The target is an ABM domain-containing protein from Chloroflexota.

Target sequence: MYVQIITLQAPLGKINDLRQFIANEYIPAVSKSPGFVSAHLLEQVDDRDSAKLITYWESQKALEKANTTGLLLGTDTGIIARIPGTRIQRQSYIMQATSQSSQTI

Starting minibinder: SNLQAIEPTPRQRRHFEQLARKFGAELLYSLRDLDPAKRGRVYFIHRLGELYVLNVYRERTGALTESYSFRSLAEVFRFIN

In silico complex, binder last:
Amino acid sequence: MYVQIITLQAPLGKINDLRQFIANEYIPAVSKSPGFVSAHLLEQVDDRDSAKLITYWESQKALEKANTTGLLLGTDTGIIARIPGTRIQRQSYIMQATSQSSQTI
Amino acid sequence: SNLQAIEPTPRQRRHFEQLARKFGAELLYSLRDLDPAKRGRVYFIHRLGELYVLNVYRERTGALTESYSFRSLAEVFRFIN
């Protein structure tokens, strides 16, 4: 399992616009990428303008293709076009260890 | 000062053409950072209306790692340095 963490810093007063764009446009678009597993938008409790988008991928190839070309490159420019001043950082990880609770939501 | 002009790859050029069509984002500069502390960084700077978008790639992998916008090129180059 491969993971990309996208750190998003909204400009002052724009976190709601950023959340709506990520939830309604960005995630639906990226979820169509080959090898996409899931995505989770997290908002920082102590910093209202700070968020992380955690994306899960089946393979390194799928993540590398999505990260280097195509829709993901265009959506960073799209985020900035929609919410000028947004700062975006991307870091990729290989999941080496995991554990799960057997709880049902 | 510590920046080298480079040519985008054909694949990158096709993507920048898509950005221009989709968002009006015009590529202005393609630069490699020669600073040893920033080794392996490549910059693509686009004009997007009144903004200048800085996209930072890791050259070895071609991965997009950071994206920012500024109101002037002076701010972009100040941020890079």

All the structures and binding effects described here are computed predictions, with no laboratory measurement behind them.

Were the binder to take on asparagine in place of Ala63 and glutamate in place of Ser67, the predicted result would be a large loss of binding. In the parent, loop residue Ala63 only grazes target Asn67, while Ser67, on strand 5, hydrogen-bonds to target Asp76 and pairs its backbone with target Ile88. The variant has no reliable bound pose. Repulsion between the glutamate and that aspartate is a plausible cause, though the two swaps are not separated.

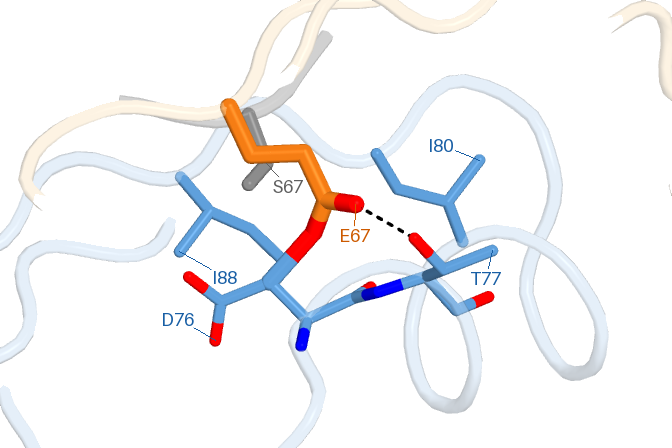
Glutamate (orange) in place of binder Ser67 (gray), with target Asp76, Thr77, Ile80 and Ile88 in blue. Dashes in these pictures mark polar contacts in a single prediction; only those that persist from model to model count as bonds in the text.

A variant with aspartate in place of Phe23, phenylalanine in place of Leu48 and leucine in place of Tyr68 has far weaker modelled binding than the parent. Binder position 23, on helix 1, loses its hold on target Thr77 and Gly78, while position 48 still meets target Ala81. Leu68 on strand 5 stays against target Arg87 but cannot hydrogen-bond to target Gln89. A new salt bridge from binder Glu66 to target Arg87 apparently fails to compensate.

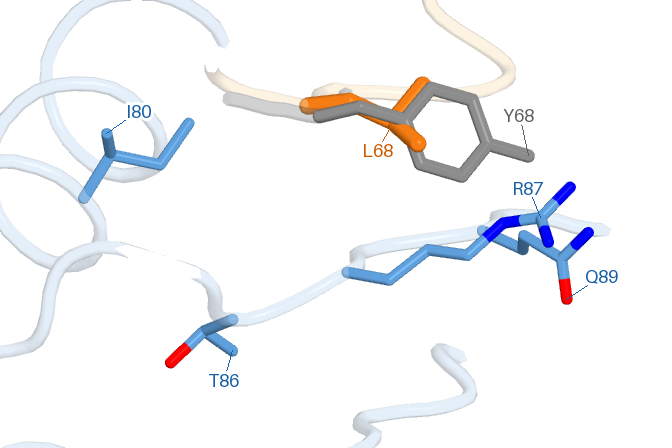
Leucine in place of binder Tyr68, with target Ile80, Thr86, Arg87 and Gln89.

The computed effect of leucine in place of Thr61 on binding is negative. Neither side chain at this binder loop position keeps steady contact with the target, so the contacts do not explain the loss.

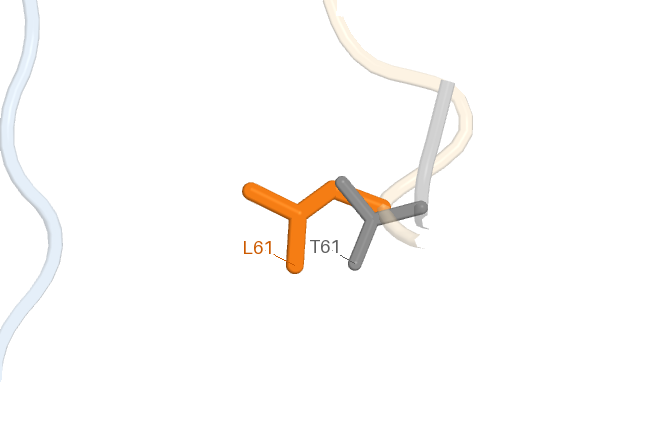
Leucine in place of binder Thr61, with no target residue close enough to draw.

Glutamate in place of Arg58 is expected to improve binding, and this variant becomes the parent. The position, on strand 4, has no lasting target contact before or after, although binder His15 now rests against target Thr68. The charge reversal presumably acts indirectly.

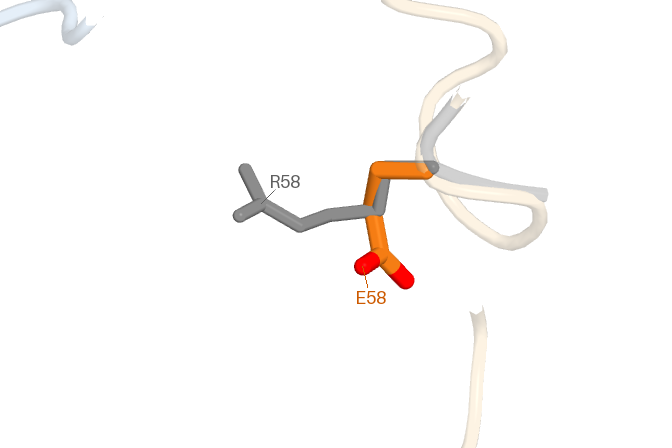
Glutamate in place of binder Arg58, with no target residue in range.

With isoleucine in place of Leu48, predicted binding would be about unchanged, so the parent stays. On strand 3, the leucine sits against target Ala81, whereas isoleucine merely brushes target Thr77. Binder Phe23 picks up the Ala81 contact, which may offset the difference.

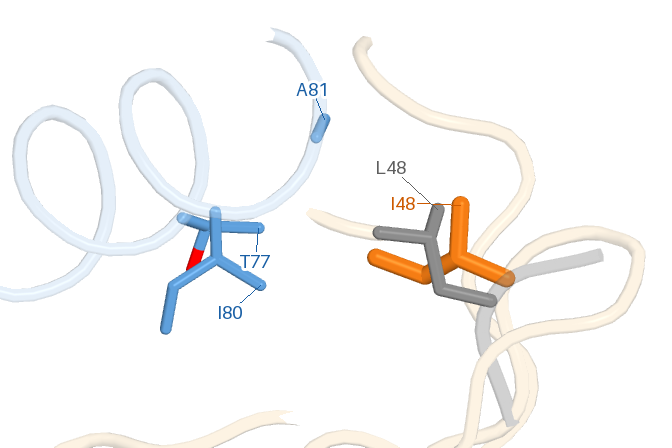
Isoleucine in place of binder Leu48, with target Thr77, Ile80 and Ala81.

The variant with lysine in place of Tyr68 is modelled to bind more weakly than the parent. Lysine still lies along target Arg87, but the hydrogen bond to target Gln89 goes. That arginine gains a salt bridge with binder Glu66 and contact with binder Phe79. The missing bond and the neighbouring positive charges may outweigh those gains.

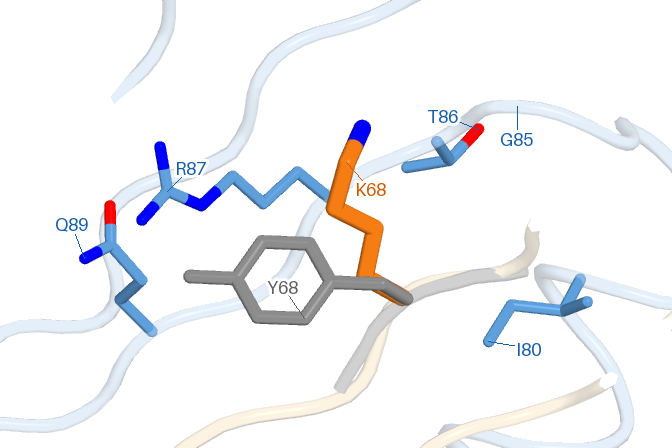
Lysine in place of binder Tyr68, with target residues including Arg87 and Gln89.

Together, tyrosine in place of Phe23, glutamine in place of Ala63 and aspartate in place of Tyr68 have a negative predicted effect. Tyr23 keeps the old ring's contacts and adds target Ala81, Gln63 settles against target Asn67, and Asp68 forms a salt bridge with target Arg87. Those look like gains, but Tyr68's ring packing and its bond to target Gln89 are gone, and may be worth more.

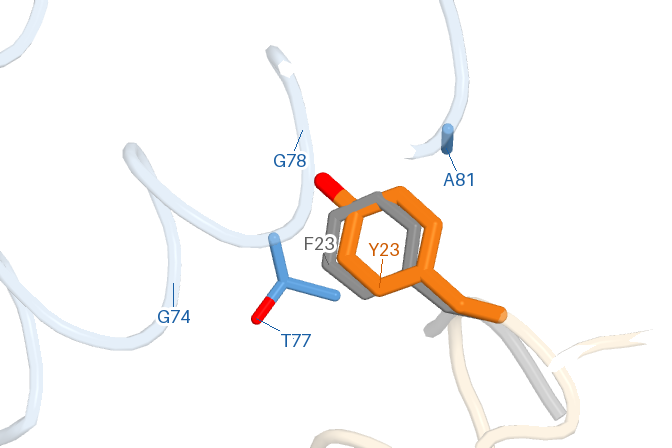
Tyrosine in place of binder Phe23, with target Gly74, Thr77, Gly78 and Ala81.

Tyrosine in place of Ser67 is expected to weaken binding. The backbone pairing with target Ile88 survives, and the ring newly reaches target Leu73, Thr77 and Ile80, hydrogen-bonding to the threonine. However, the bond to target Asp76 disappears, and binder Val53 loses touch with target Ile80. A small polar side chain seems to suit this spot better than a bulky one that touches more.

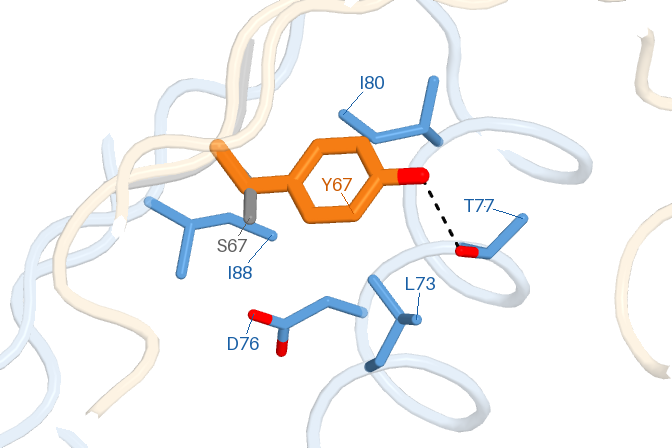
Tyrosine in place of binder Ser67, with target Leu73, Asp76, Thr77, Ile80 and Ile88.

Were the binder to carry serine in place of Thr65, predicted binding would fall sharply. Both residues pair their backbone with target Arg90, and the only contact lost is elsewhere, a hydrogen bond from binder His15 to the backbone of target Thr68. Beta-branched threonine favors extended conformations and may steady strand 5, but the contacts hardly account for so large a drop.

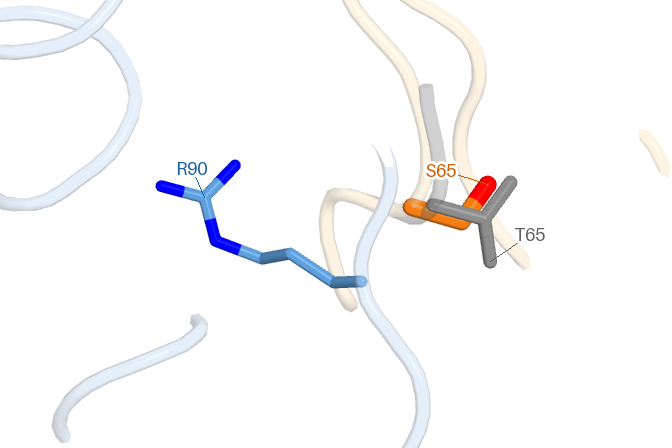
Serine in place of binder Thr65, with target Arg90.

For the variant with lysine in place of Leu64 and aspartate in place of Ser67, computed binding is far weaker than the parent's. No trustworthy pose emerges. The parent's loop residue Leu64 nestles against target Leu72 and Leu73, a greasy patch ill suited to a charge, and an aspartate at binder position 67 would face target Asp76. Either mismatch could be responsible.

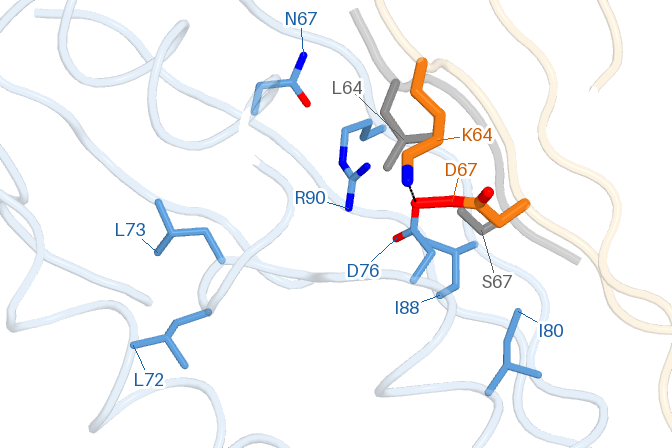
Aspartate in place of binder Ser67 and lysine in place of Leu64, with target residues including Leu72, Leu73, Asp76 and Ile88.

The predicted effect of glutamine in place of His15 with leucine in place of Tyr57 is positive, and both swaps join Glu58 in the parent. On helix 1, Gln15 keeps the hydrogen bond to the backbone of target Thr68 and still touches target Gly70, but drops histidine's other contacts. On strand 4, position 57 gives up a glancing contact with target Leu73. Binder Leu64 gains target Asp76. These changes offer no clear explanation, and neither swap can be credited alone.

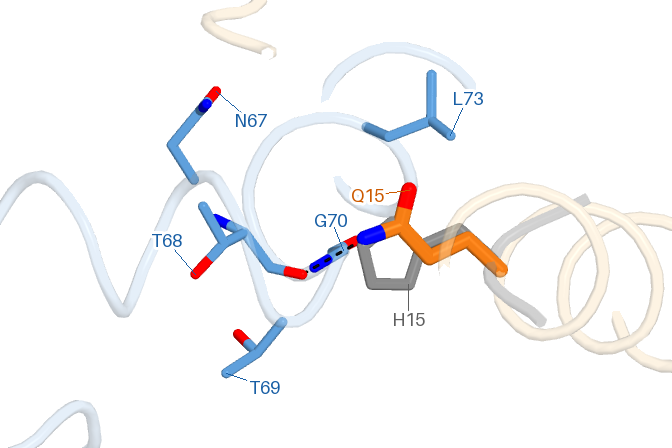
Glutamine in place of binder His15, with target Asn67 through Gly70 and Leu73.

Tyrosine in place of Gln15, leucine in place of Phe23 and phenylalanine in place of Leu64 are expected to weaken binding greatly. Tyr15 shifts to target Thr75, and Leu23 holds target Thr77 but not Gly78. Phe64 leaves target Leu72, Leu73 and Asp76 and only skims Arg90, while the binder loop loses its backbone hydrogen bonds to target Asn67. The grip on the target's helical region appears to loosen broadly.

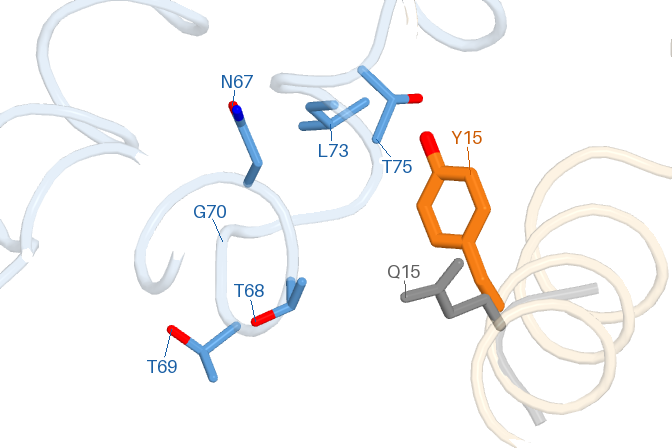
Tyrosine in place of binder Gln15, with target Asn67 through Gly70, Leu73 and Thr75.

Putting lysine in place of Gln15 would bring a predicted loss of binding. The side chain's hydrogen bond moves from the backbone of target Thr68 to that of Gly70. Binder Arg11 also lets go of target Thr68, and binder Gly62 of target Asn67, suggesting that the longer, charged residue unsettles nearby contacts.

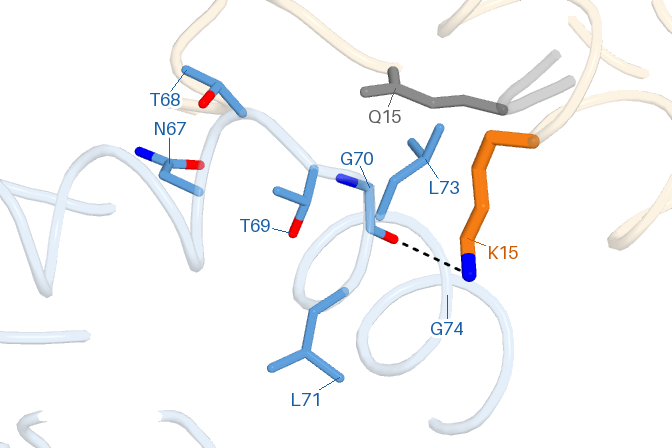
Lysine in place of binder Gln15, with target residues including Asn67, Thr68 and Gly70.

The variant with glutamate in place of Pro10, asparagine in place of Gln12 and phenylalanine in place of Asn55 has stronger modelled binding than the parent, so all three swaps carry forward. The two helix 1 positions make no steady target contact in either form. Phe55, on strand 4, meets target Leu73 as the asparagine did. Binder Gln15 now reaches that leucine too, while binder Phe16 leaves it and binder Leu19 leaves target Thr77. A nonpolar ring is a more natural partner for leucine than an amide, though its contribution is not isolated.

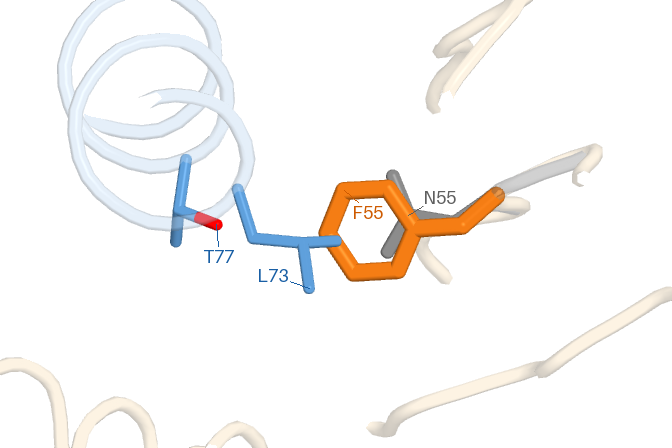
Phenylalanine in place of binder Asn55, with target Leu73 and Thr77.

The computed effect of tyrosine in place of Gln15, serine in place of Phe23 and tryptophan in place of Tyr68 is strongly negative. Tyr15 spreads over the target surface but lacks glutamine's hydrogen bonds to the backbone of target Asn67 and Thr68. Ser23 scarcely reaches target Thr77, where phenylalanine covers Gly74, Thr77 and Gly78. Trp68 touches target Arg87 and Gln89 without the hydrogen bond, and binder Leu64 loses target Asn67 and Asp76. New packing by binder Phe16, Leu19 and Ser69 seems a poor substitute.

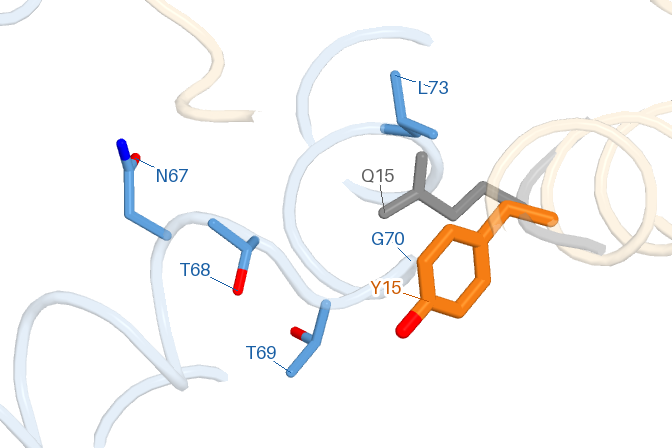
Tyrosine in place of binder Gln15, with target Asn67 through Gly70 and Leu73.

Arginine in place of Gln15, methionine in place of Leu64 and phenylalanine in place of Tyr68 are expected to weaken binding severely. Packing is largely preserved, but each position sheds a hydrogen bond: 15 to target Thr68, 64 to target Asn67, and 68 to target Gln89. Arg15 does bond to target Asn67, and binder Glu66 to target Gln89, so the particular arrangement of polar contacts may be what matters.

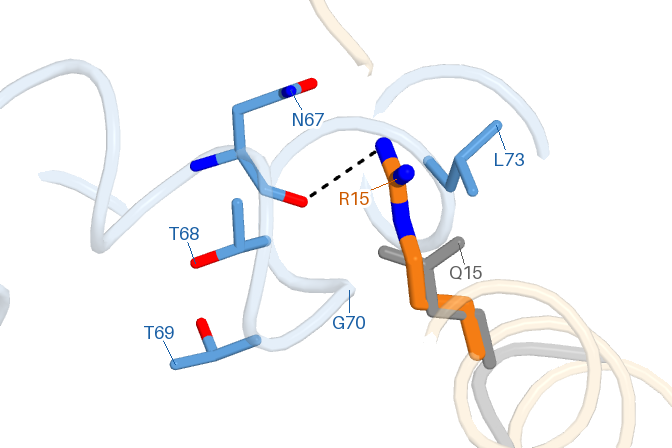
Arginine in place of binder Gln15, with target Asn67 through Gly70 and Leu73.

Were the binder to take proline in place of Gln15, predicted binding would stay about the same, and the parent keeps glutamine. Proline touches only target Gly70 and makes no hydrogen bond to the target. Binder Leu19 regains target Thr77, while binder Arg11 and Leu64 lose target Thr68 and Asp76, respectively. This suggests that glutamine's hydrogen bonds are dispensable, so their loss alone is unlikely to explain the other results at this position.

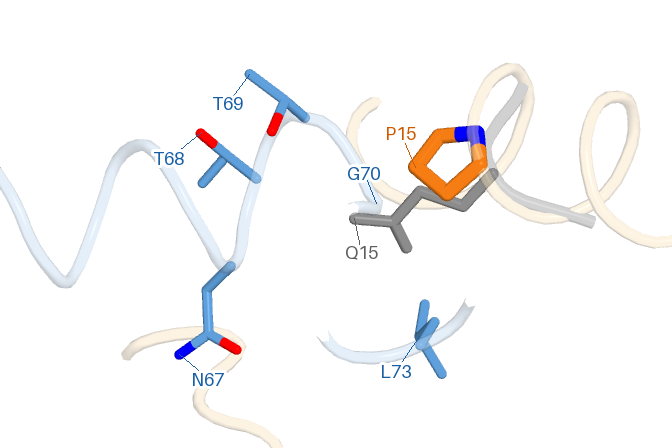
Proline in place of binder Gln15, with target Asn67 through Gly70 and Leu73.

With tryptophan in place of Phe23, phenylalanine in place of Leu51 and proline in place of Glu66, modelled binding is far weaker than the parent's. The variant cannot be placed on the target with confidence. In the parent, Leu51 on strand 4 touches target Pro84, and Glu66 lies against target Gln89. Proline could distort strand 5 between its two backbone-paired residues, and the larger rings could crowd the interface.

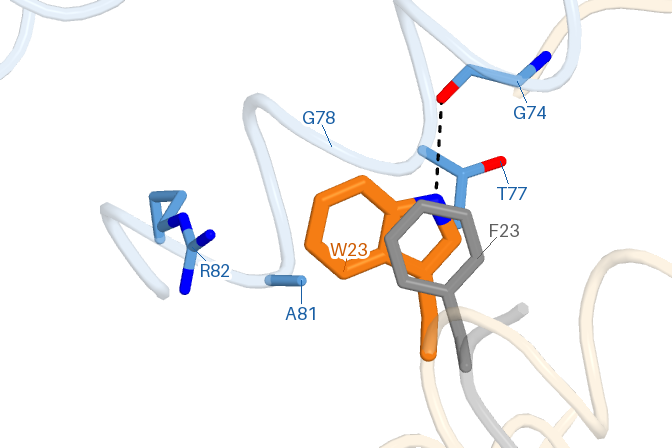
Tryptophan in place of binder Phe23, with target Gly74, Thr77, Gly78, Ala81 and Arg82.

The predicted effect of leucine in place of Phe55 and leucine in place of Ser69 is strongly negative. There is no dependable pose to inspect. The parent's Ser69, on strand 5, hydrogen-bonds to the backbone of target Gly85, which a leucine side chain cannot do, and removing the Phe55 ring may also leave target Leu73 less well covered.

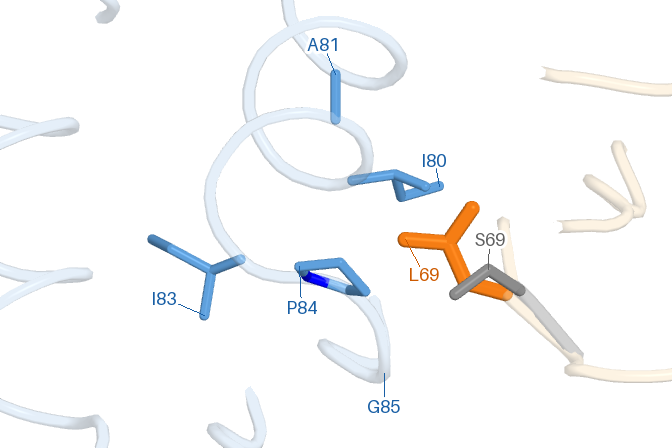
Leucine in place of binder Ser69, laid onto the parent's pose, with target Ile80, Ala81, Ile83, Pro84 and Gly85.

The best design overall therefore carries Glu10, Asn12, Gln15, Phe55, Leu57 and Glu58. It is predicted to bind far better than the starting design, with a confidently modelled interface.

Final sequence: SNLQAIEPTERNRRQFEQLARKFGAELLYSLRDLDPAKRGRVYFIHRLGELYVLFVLEERTGALTESYSFRSLAEVFRFIN

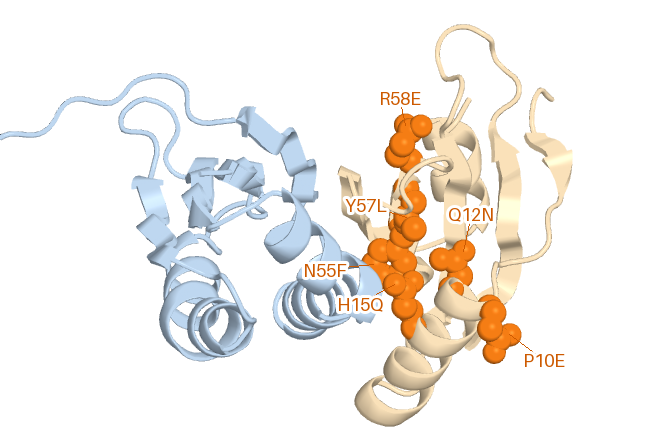
The whole final complex, with the target pale blue, the binder pale orange and side chains that differ from the start as orange spheres.

For this target, the predictions favor a binder strand that pairs with the backbone of target Ile88 and Arg90. Along that strand they prefer threonine at 65, a small serine at 67 for target Asp76, and tyrosine at 68 to lie on target Arg87 and bond to Gln89. Serine at 69, reaching target Gly85, also looks worth keeping.

Against the target's helical face and adjoining loop, they favor nonpolar binder side chains: Phe23 over target Gly74, Thr77 and Gly78, Phe55 and Leu64 around target Leu73, and aliphatic residues at 48, 51 and 53 near target Ala81, Pro84 and Ile80. Much of that rests on modelled contacts and combined swaps. Binder position 15 accepts glutamine or proline, and away from the interface glutamate is preferred to arginine at 58.

The predictions argue against lysine at binder position 15 or 68, leucine at 61, serine at 65 and tyrosine at 67. Less directly, they disfavor acids at 67, small or charged residues at 23, a charge at 64 and proline within the pairing strand.